Mutations in a minibinder designed against a Mycetocola methyltransferase

The target was methylated-DNA--[protein]-cysteine S-methyltransferase from Mycetocola.

Target sequence: MLASAAGVVRLTFAEAGGTSGALAHLAAGLRIAPERSRAHVGLALEQLREYIAHQRRRFDLPIDLGPFGLYHREVLGFLPRLRYGHTVSYGEVASATGRPLAMRAVGAACALNPVPIIFPCHRVIHADGSLGGHIAGTWVKHALLTHEGVFDE

Starting binder sequence: SREERIRRLVERVAERVREYANSPDRKKYAEAELELALADNGEGDISDEEFEALVREIIRILRQ

Modelled complex:
């Protein structure tokens, strides 16, 4: 994870695994890059561990979106409004962010999500119920949704 | 002009994805950043043919 004085900048994964063990691998594979604000990194790690342990459903972290374009920031900023354990379609996000025809741009914003889990792009799926892609791979998306109770284990 | 706006947009996208120039995923990053840049500039409805041509131009810039 990379953080700046303004907040957390980037979270990355370095793992692979099956659906049933994916969250344990995610916890072990979380990467936090060195950063000038150790308080933001420490807080983010604490909240991510709480999420994995089913002790947290919402994140309370400053996130630095500095380099992103306007619609990218609008989509990423909308994602935290998605409810834990629920999904929405790419089209629903496009409509909710004021650009109902922009489903591909929503997909692009999710693919370029600097802080997966914290900005819950895993909760955005296709209208037919298929998962679509995820920055950390479809396995991680399925594992996160299973963790939140969307799918049976 | 539209041509001038698109050229500047392509240059901005190339700059945003320059850190990925040597990545095997450089095309995917270019495609995603181009989608977002087009949406910001009212050009989200371009044809698939034009989109692919712009992706190729971004990749060409990255190889320079």
């Amino acid at each position: 994870m990379l953080a700046s004085a303004a907040g957390v900048v980037r979270l990355t994964f370095a793992e692979a695994g099956g659906t049933s063990g994916a969250l344990a691998h995610l916890a072990a594979g979380l990467r936090i890059a060195p950063e000038r604000s150790r308080a933001h990194v420490g807080l983010a790690l604490e909240q991510l561990r709480e999420y994995i342990a089913h002790q947290r459903r919402r994140f309370d972290l400053p996130i630095d979106l500095g380099p992103f374009g306007l619609y990218h920031r609008e989509v990423l900023g909308f994602l935290p409004r998605l409810r834990y354990g629920h999904t929405v379609s790419y089209g629903e996000v496009a409509s909710a962010t004021g650009r109902p025809l922009a489903m591909r741009a929503v997909g692009a914003a999710c693919a370029l999500n600097p802080v997966p889990i914290i900005f819950p792009c895993h909760r955005v799926i296709h209208a037919d119920g298929s998962l679509g892609g995820h920055i950390a791979g479809t396995w991680v998306k399925h594992a996160l949704l299973t963790h939140e109770g969307v799918f049976d284990e | 002009s539209r041509e001038e706006r698109i050229r500047r947009l392509v240059e901005r996208v190339a700059e945003r994805v320059r850190e990925y120039a040597n990545s095997p995923d450089r095309k995917k990053y270019a495609e995603a950043e181009l989608e977002l840049a087009l949406a910001d500039n009212g050009e989200g409805d371009i044809s698939d043919e034009e989109f692919e041509a712009l992706v190729r131009e971004i990749i060409r810039i990255l190889r320079q």

All structures and binding outcomes described here were predicted by computation, and none was measured in an experiment.

The first mutant, E33M+L36N, was predicted to weaken binding greatly relative to the starting binder, which remained the working design. Both positions lay in binder helix 2, where E33 had rested against target L112 and L36 had nestled among target H72, A105, A108 and A109. The mutant had no reliable placement on the target. A polar asparagine probably suited that largely nonpolar patch poorly, although the two mutations were not separated.

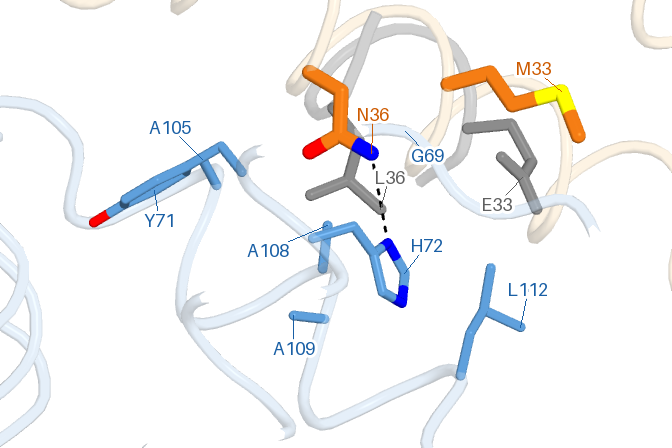
L36N and E33M near target H72, A105, A108, A109 and L112, with old side chains in gray, new ones in orange and target residues in blue. The close-ups each come from a single predicted structure, whose polar contacts are dashed; a bond that most other predictions lack is treated as absent in the text.

E33A was predicted to weaken binding, and left the binder's position uncertain. Although glutamate is charged at its tip, its methylene groups can lie against a leucine, and alanine was presumably too short to reach target L112 in this way.

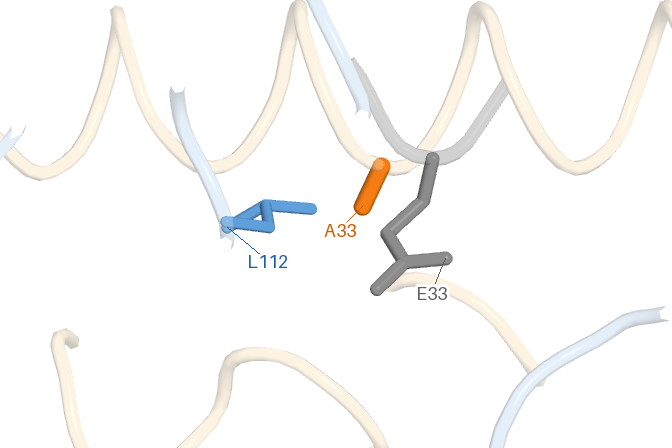
E33A beside target L112.

D40E+F51S left predicted binding essentially unchanged and was not kept. In helix 2, binder D40 had contacted target L70, hydrogen-bonded to the backbone of L70 and Y71, and formed a salt bridge with target R99. E40 lost the salt bridge but retained the hydrogen bonds and lay against target G69, L70 and Y71, suggesting that either carboxylate could serve this backbone site. In helix 3, binder F51 had made no persistent contact, and S51 only grazed target R104.

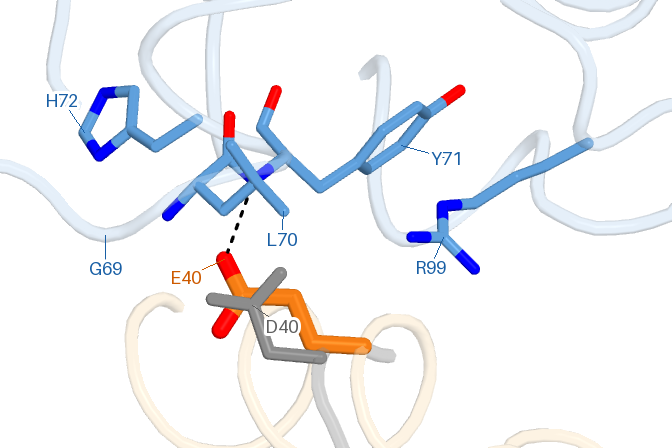
D40E with target G69, L70, Y71, H72 and R99.

For L36M+D40G, the prediction was much weaker binding, with no well-defined complex. Glycine removed the carboxylate that had engaged target L70, Y71 and R99, and it tends to destabilize helices. Methionine replaced the branched leucine facing the target's alanines with a longer, more flexible chain. Either change could have been responsible.

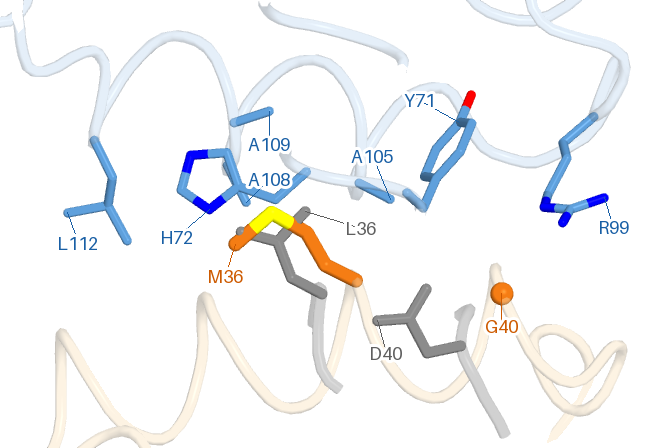
L36M and D40G near target Y71, H72, R99, A105, A108 and A109.

R16Q+D40R was predicted to weaken binding sharply. Binder R16, in helix 1, had donated a hydrogen bond to the backbone of target P67, which the shorter glutamine might not reach. Arginine at binder position 40 replaced a hydrogen-bond acceptor with a donor and would bring positive charge near target R99. No dependable bound structure emerged to distinguish these explanations.

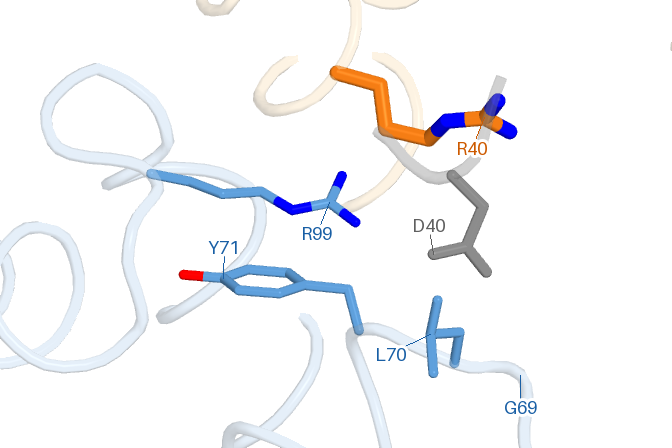
D40R, overlaid on the working design's pose, with target G69, L70, Y71 and R99.

The single mutation D40V was also predicted to weaken binding greatly, leaving the binding mode unresolved. Valine's side chain cannot accept hydrogen bonds. Together with the tolerance of glutamate, this suggested that the backbone of target L70 and Y71, at the start of a helix, needed a polar partner.

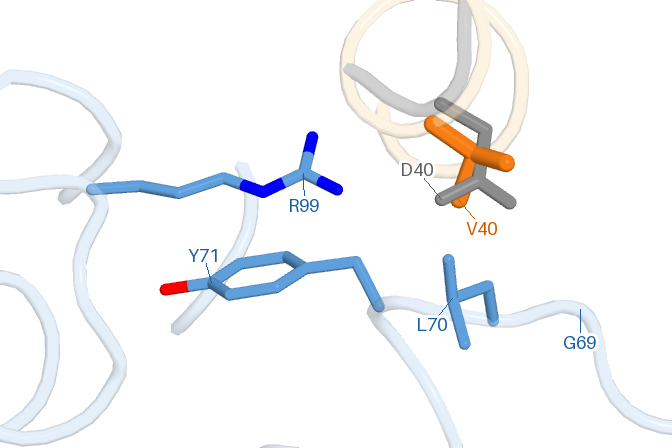
D40V, superimposed on the working design's pose, near target L70, Y71 and R99.

A39E was predicted to strengthen binding greatly, and this mutant became the working design. Binder A39, in helix 2, had engaged target R99 only through a backbone hydrogen bond. E39 kept that bond, added a salt bridge to R99 and fitted against target Y71, R99, A102 and A105. Binder E35 also gained contact with target A108, while binder D40 no longer paired with R99. The gain plausibly came from a side chain that both filled space and met the arginine's charge.

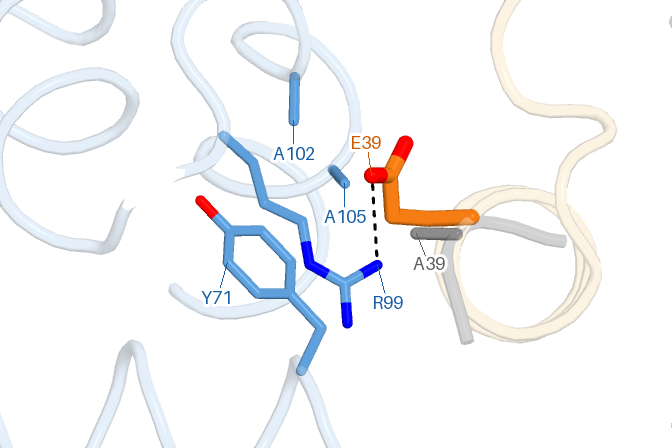
A39E among target Y71, R99, A102 and A105.

On this new background, E39P+D40E was predicted to weaken binding severely, and the binder could not be placed with confidence. Proline removed the carboxylate paired with target R99 and would be expected to distort helix 2. It was the likelier cause, since D40E had been tolerated earlier, though in a different sequence context.

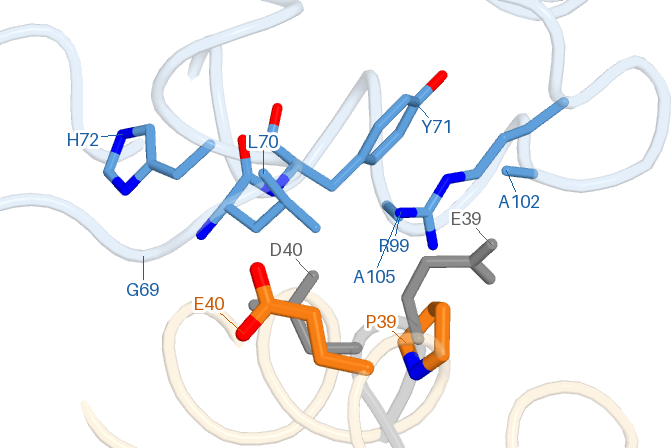
E39P and D40E, overlaid on the working design's pose, with target L70, Y71, R99, A102 and A105.

Much weaker binding was also predicted for E39D, which gave no settled arrangement on the target. Aspartate preserved the charge but was one methylene shorter. Charge alone therefore seemed insufficient, and glutamate's length was probably needed to pair with target R99 while lying against target Y71 and A105.

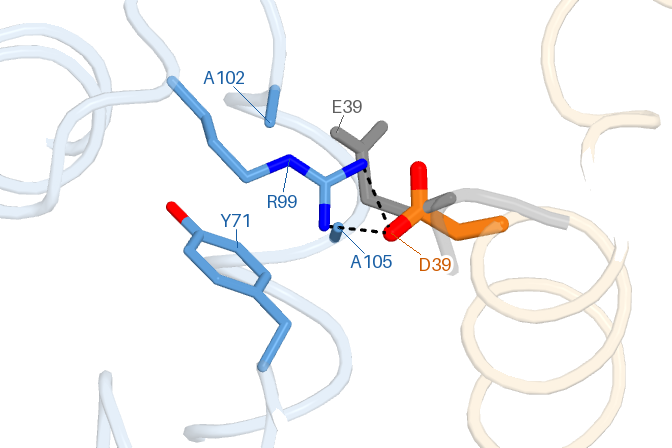
E39D with target Y71, R99, A102 and A105.

R7Q made no appreciable difference to predicted binding and was not carried forward. Neither arginine nor glutamine at this helix 1 position made lasting contact with the target, consistent with a site outside the interface.

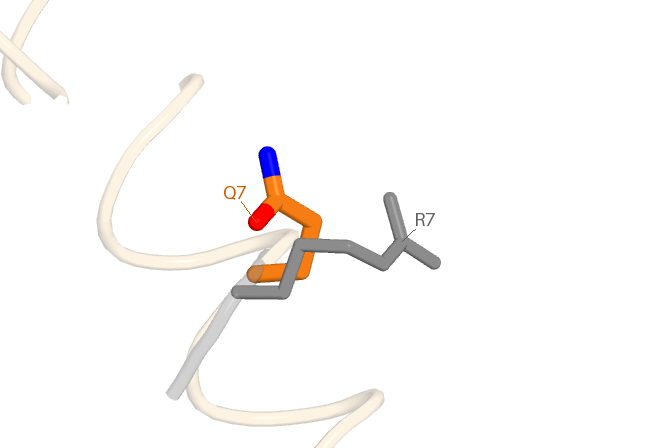
R7Q, with no target residue near enough to be drawn.

D45Y was predicted to weaken binding greatly. Binder D45 lay in a loop and had no stable contact with the target, yet the mutant lacked a reliable bound position. Lost contacts did not explain this result, though an effect on the loop's shape was possible.

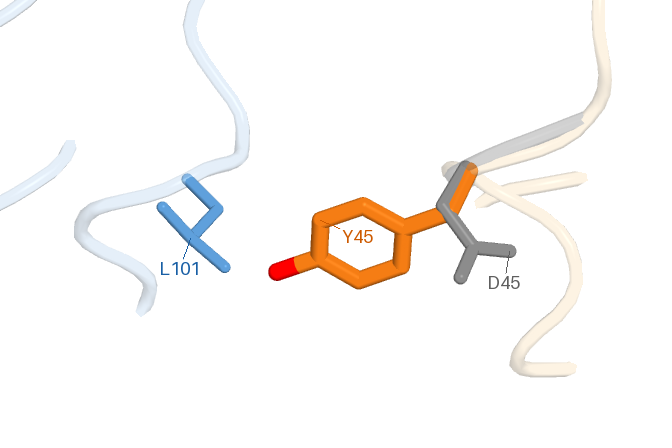
D45Y, superimposed on the working design's pose, near target L101.

In the same binder loop, I46W was predicted to weaken binding. Neither isoleucine nor tryptophan touched the target consistently, so the contacts again offered no explanation. The bulky ring may have disturbed the binder's own packing.

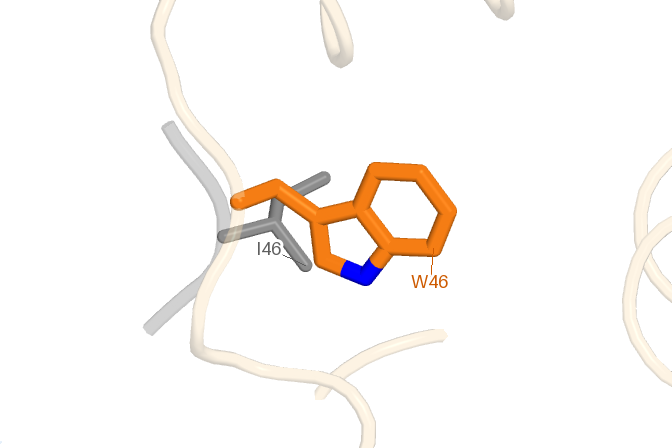
I46W, with no target residue close enough to show.

With E33D, predicted binding weakened sharply and the complex became poorly defined. Like alanine, aspartate probably fell short of target L112. It would also hold its charge closer to the backbone and favors helices less than glutamate does, which may have added to the cost.

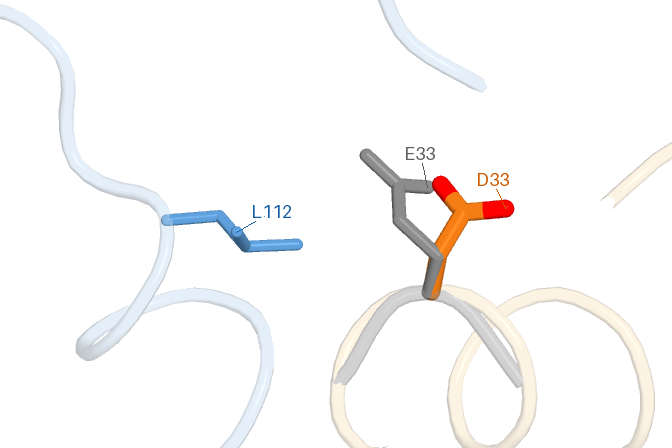
E33D, overlaid on the working design's pose, beside target L112.

D25E+E35T was predicted to strengthen binding, and both mutations joined A39E in the working design. Binder position 25, in a loop, made no sustained target contact before or after. In helix 2, binder E35 had lain against target R104 and A108 and formed a salt bridge with R104. T35 gave up the salt bridge but touched both residues as well as target A105. A compact side chain may have fitted this alanine-rich surface better, but neither mutation was tested alone, so the gain belonged to the pair.

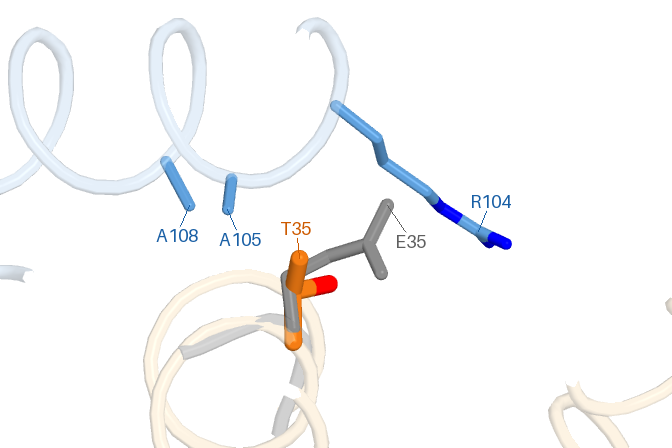
E35T with target R104, A105 and A108.

Against the updated working design, E33D+L36F was predicted to weaken binding greatly, and no trustworthy pose was found. The mutant shortened the side chain facing target L112 and enlarged the one facing target H72, A105, A108 and A109. Because E33D had already been damaging by itself, the pair revealed little about phenylalanine.

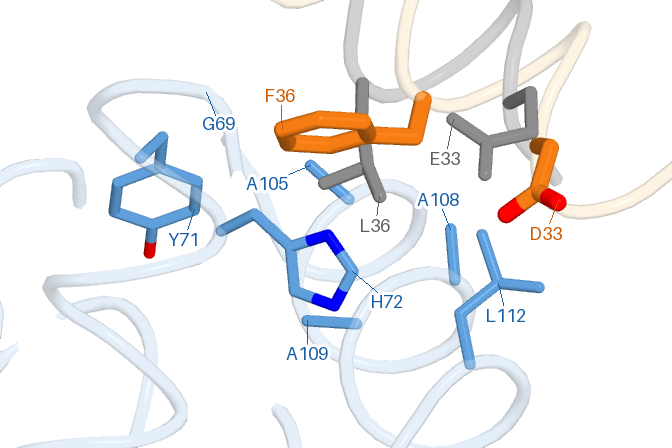
L36F and E33D, superimposed on the working design's pose, with target H72, A105, A108, A109 and L112.

L36F alone was likewise predicted to weaken binding severely, leaving the binder's orientation in doubt. Phenylalanine is hydrophobic like leucine, so the loss pointed to shape. Its rigid ring was probably too large for the space between target H72 and the alanines at 105, 108 and 109.

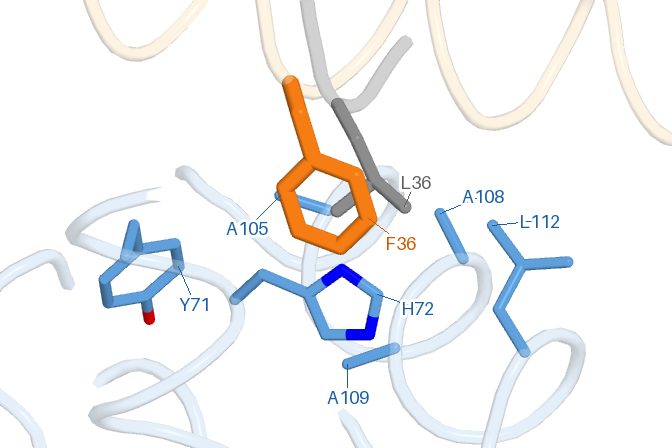
L36F among target Y71, H72, A105, A108, A109 and L112.

A large loss of predicted binding followed A32L+E39K, for which no convincing complex was obtained. Binder A32, in helix 2, had sat against target A108 and L112, where leucine may have lacked room. Lysine reversed the charge that had paired with target R99. Crowding and repulsion were both plausible, and their shares could not be assigned.

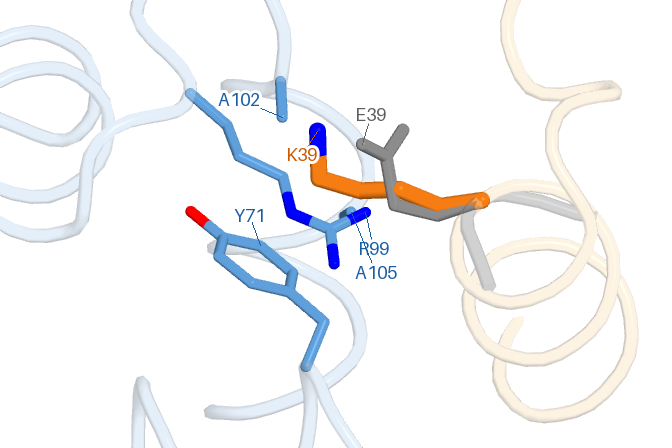
E39K, overlaid on the working design's pose, near target Y71, R99, A102 and A105.

E39W was predicted to weaken binding greatly. Tryptophan still met the target, at L101, A102 and A105, but the contact with target Y71 and all of this position's interactions with target R99 disappeared. Added nonpolar surface apparently could not replace the salt bridge and backbone hydrogen bond.

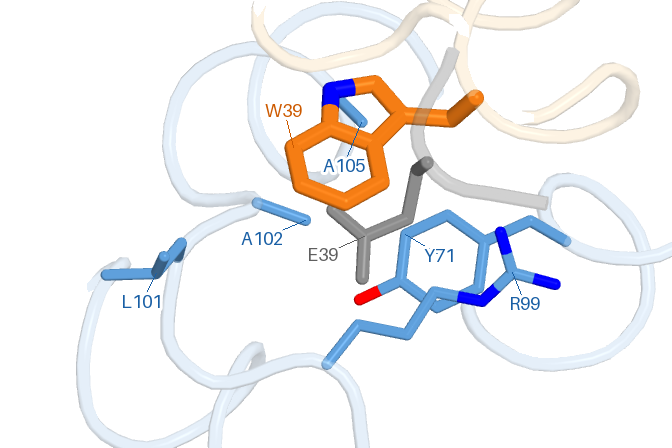
E39W with target Y71, R99, L101, A102 and A105.

E19I+E39S was predicted to weaken binding sharply, and its bound geometry was uncertain. Binder E19, in a loop, had only brushed target R10, whereas binder E39 had engaged target Y71, R99 and A105. The short, uncharged serine was the more probable cause, in line with the other substitutions there, although a contribution from E19I was not excluded.

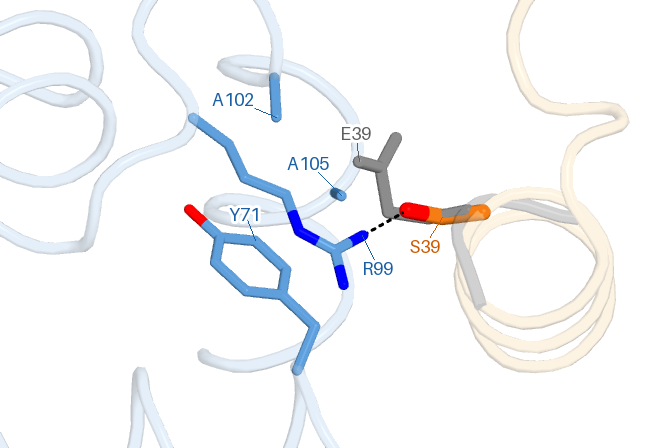
E39S among target Y71, R99, A102 and A105.

The best design overall carried D25E+E35T+A39E. It was predicted to bind far more strongly than the starting binder, and its interface was modelled with confidence.

Final binder sequence: SREERIRRLVERVAERVREYANSPERKKYAEAELTLALEDNGEGDISDEEFEALVREIIRILRQ

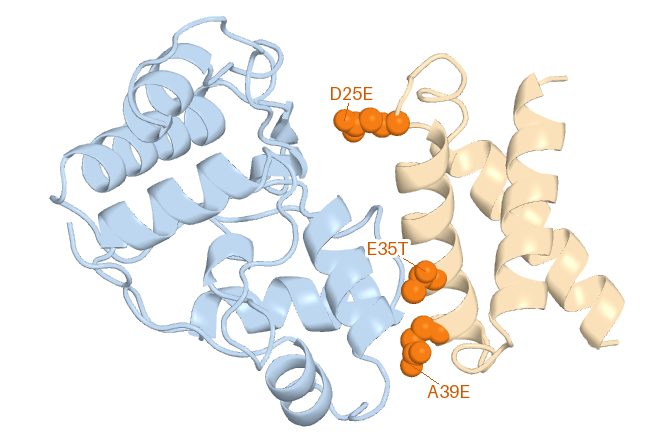
The whole final complex, with the target in pale blue, the binder in pale orange and the side chains changed by D25E+E35T+A39E as orange spheres.

Taken together, the predictions favored a binder whose helix 2 presented compact side chains to the target's alanine-rich helix and acidic ones to the neighboring polar groups. At binder position 39 they favored glutamate, which paired with target R99 while lying against target Y71 and A105. At position 40 they favored a carboxylate for the backbone of target L70 and Y71, with aspartate retained and glutamate tolerated in one double mutant. Binder L36 fitted among target H72, A105, A108 and A109. Beside it, the small binder A32 met target A108 and L112, and binder Y29 and the full length of E33 also covered L112. Threonine at binder position 35 was favored in combination with E25. In the final model, binder R16 bonded to the backbone of target P67, and binder D48 and F51 met target R104 through a salt bridge and packing, respectively, though none of these three was tested alone.

The predictions argued against shortening binder E33 or E39, placing a bulky aromatic ring at position 36 or 39, or removing the carboxylate at position 40. Positive charge near target R99 and proline or glycine in helix 2 also appeared unfavorable, on the evidence of double mutants only. Large aromatic residues at binder loop positions 45 and 46 were disfavored as well, even though the original residues made no lasting contact with the target.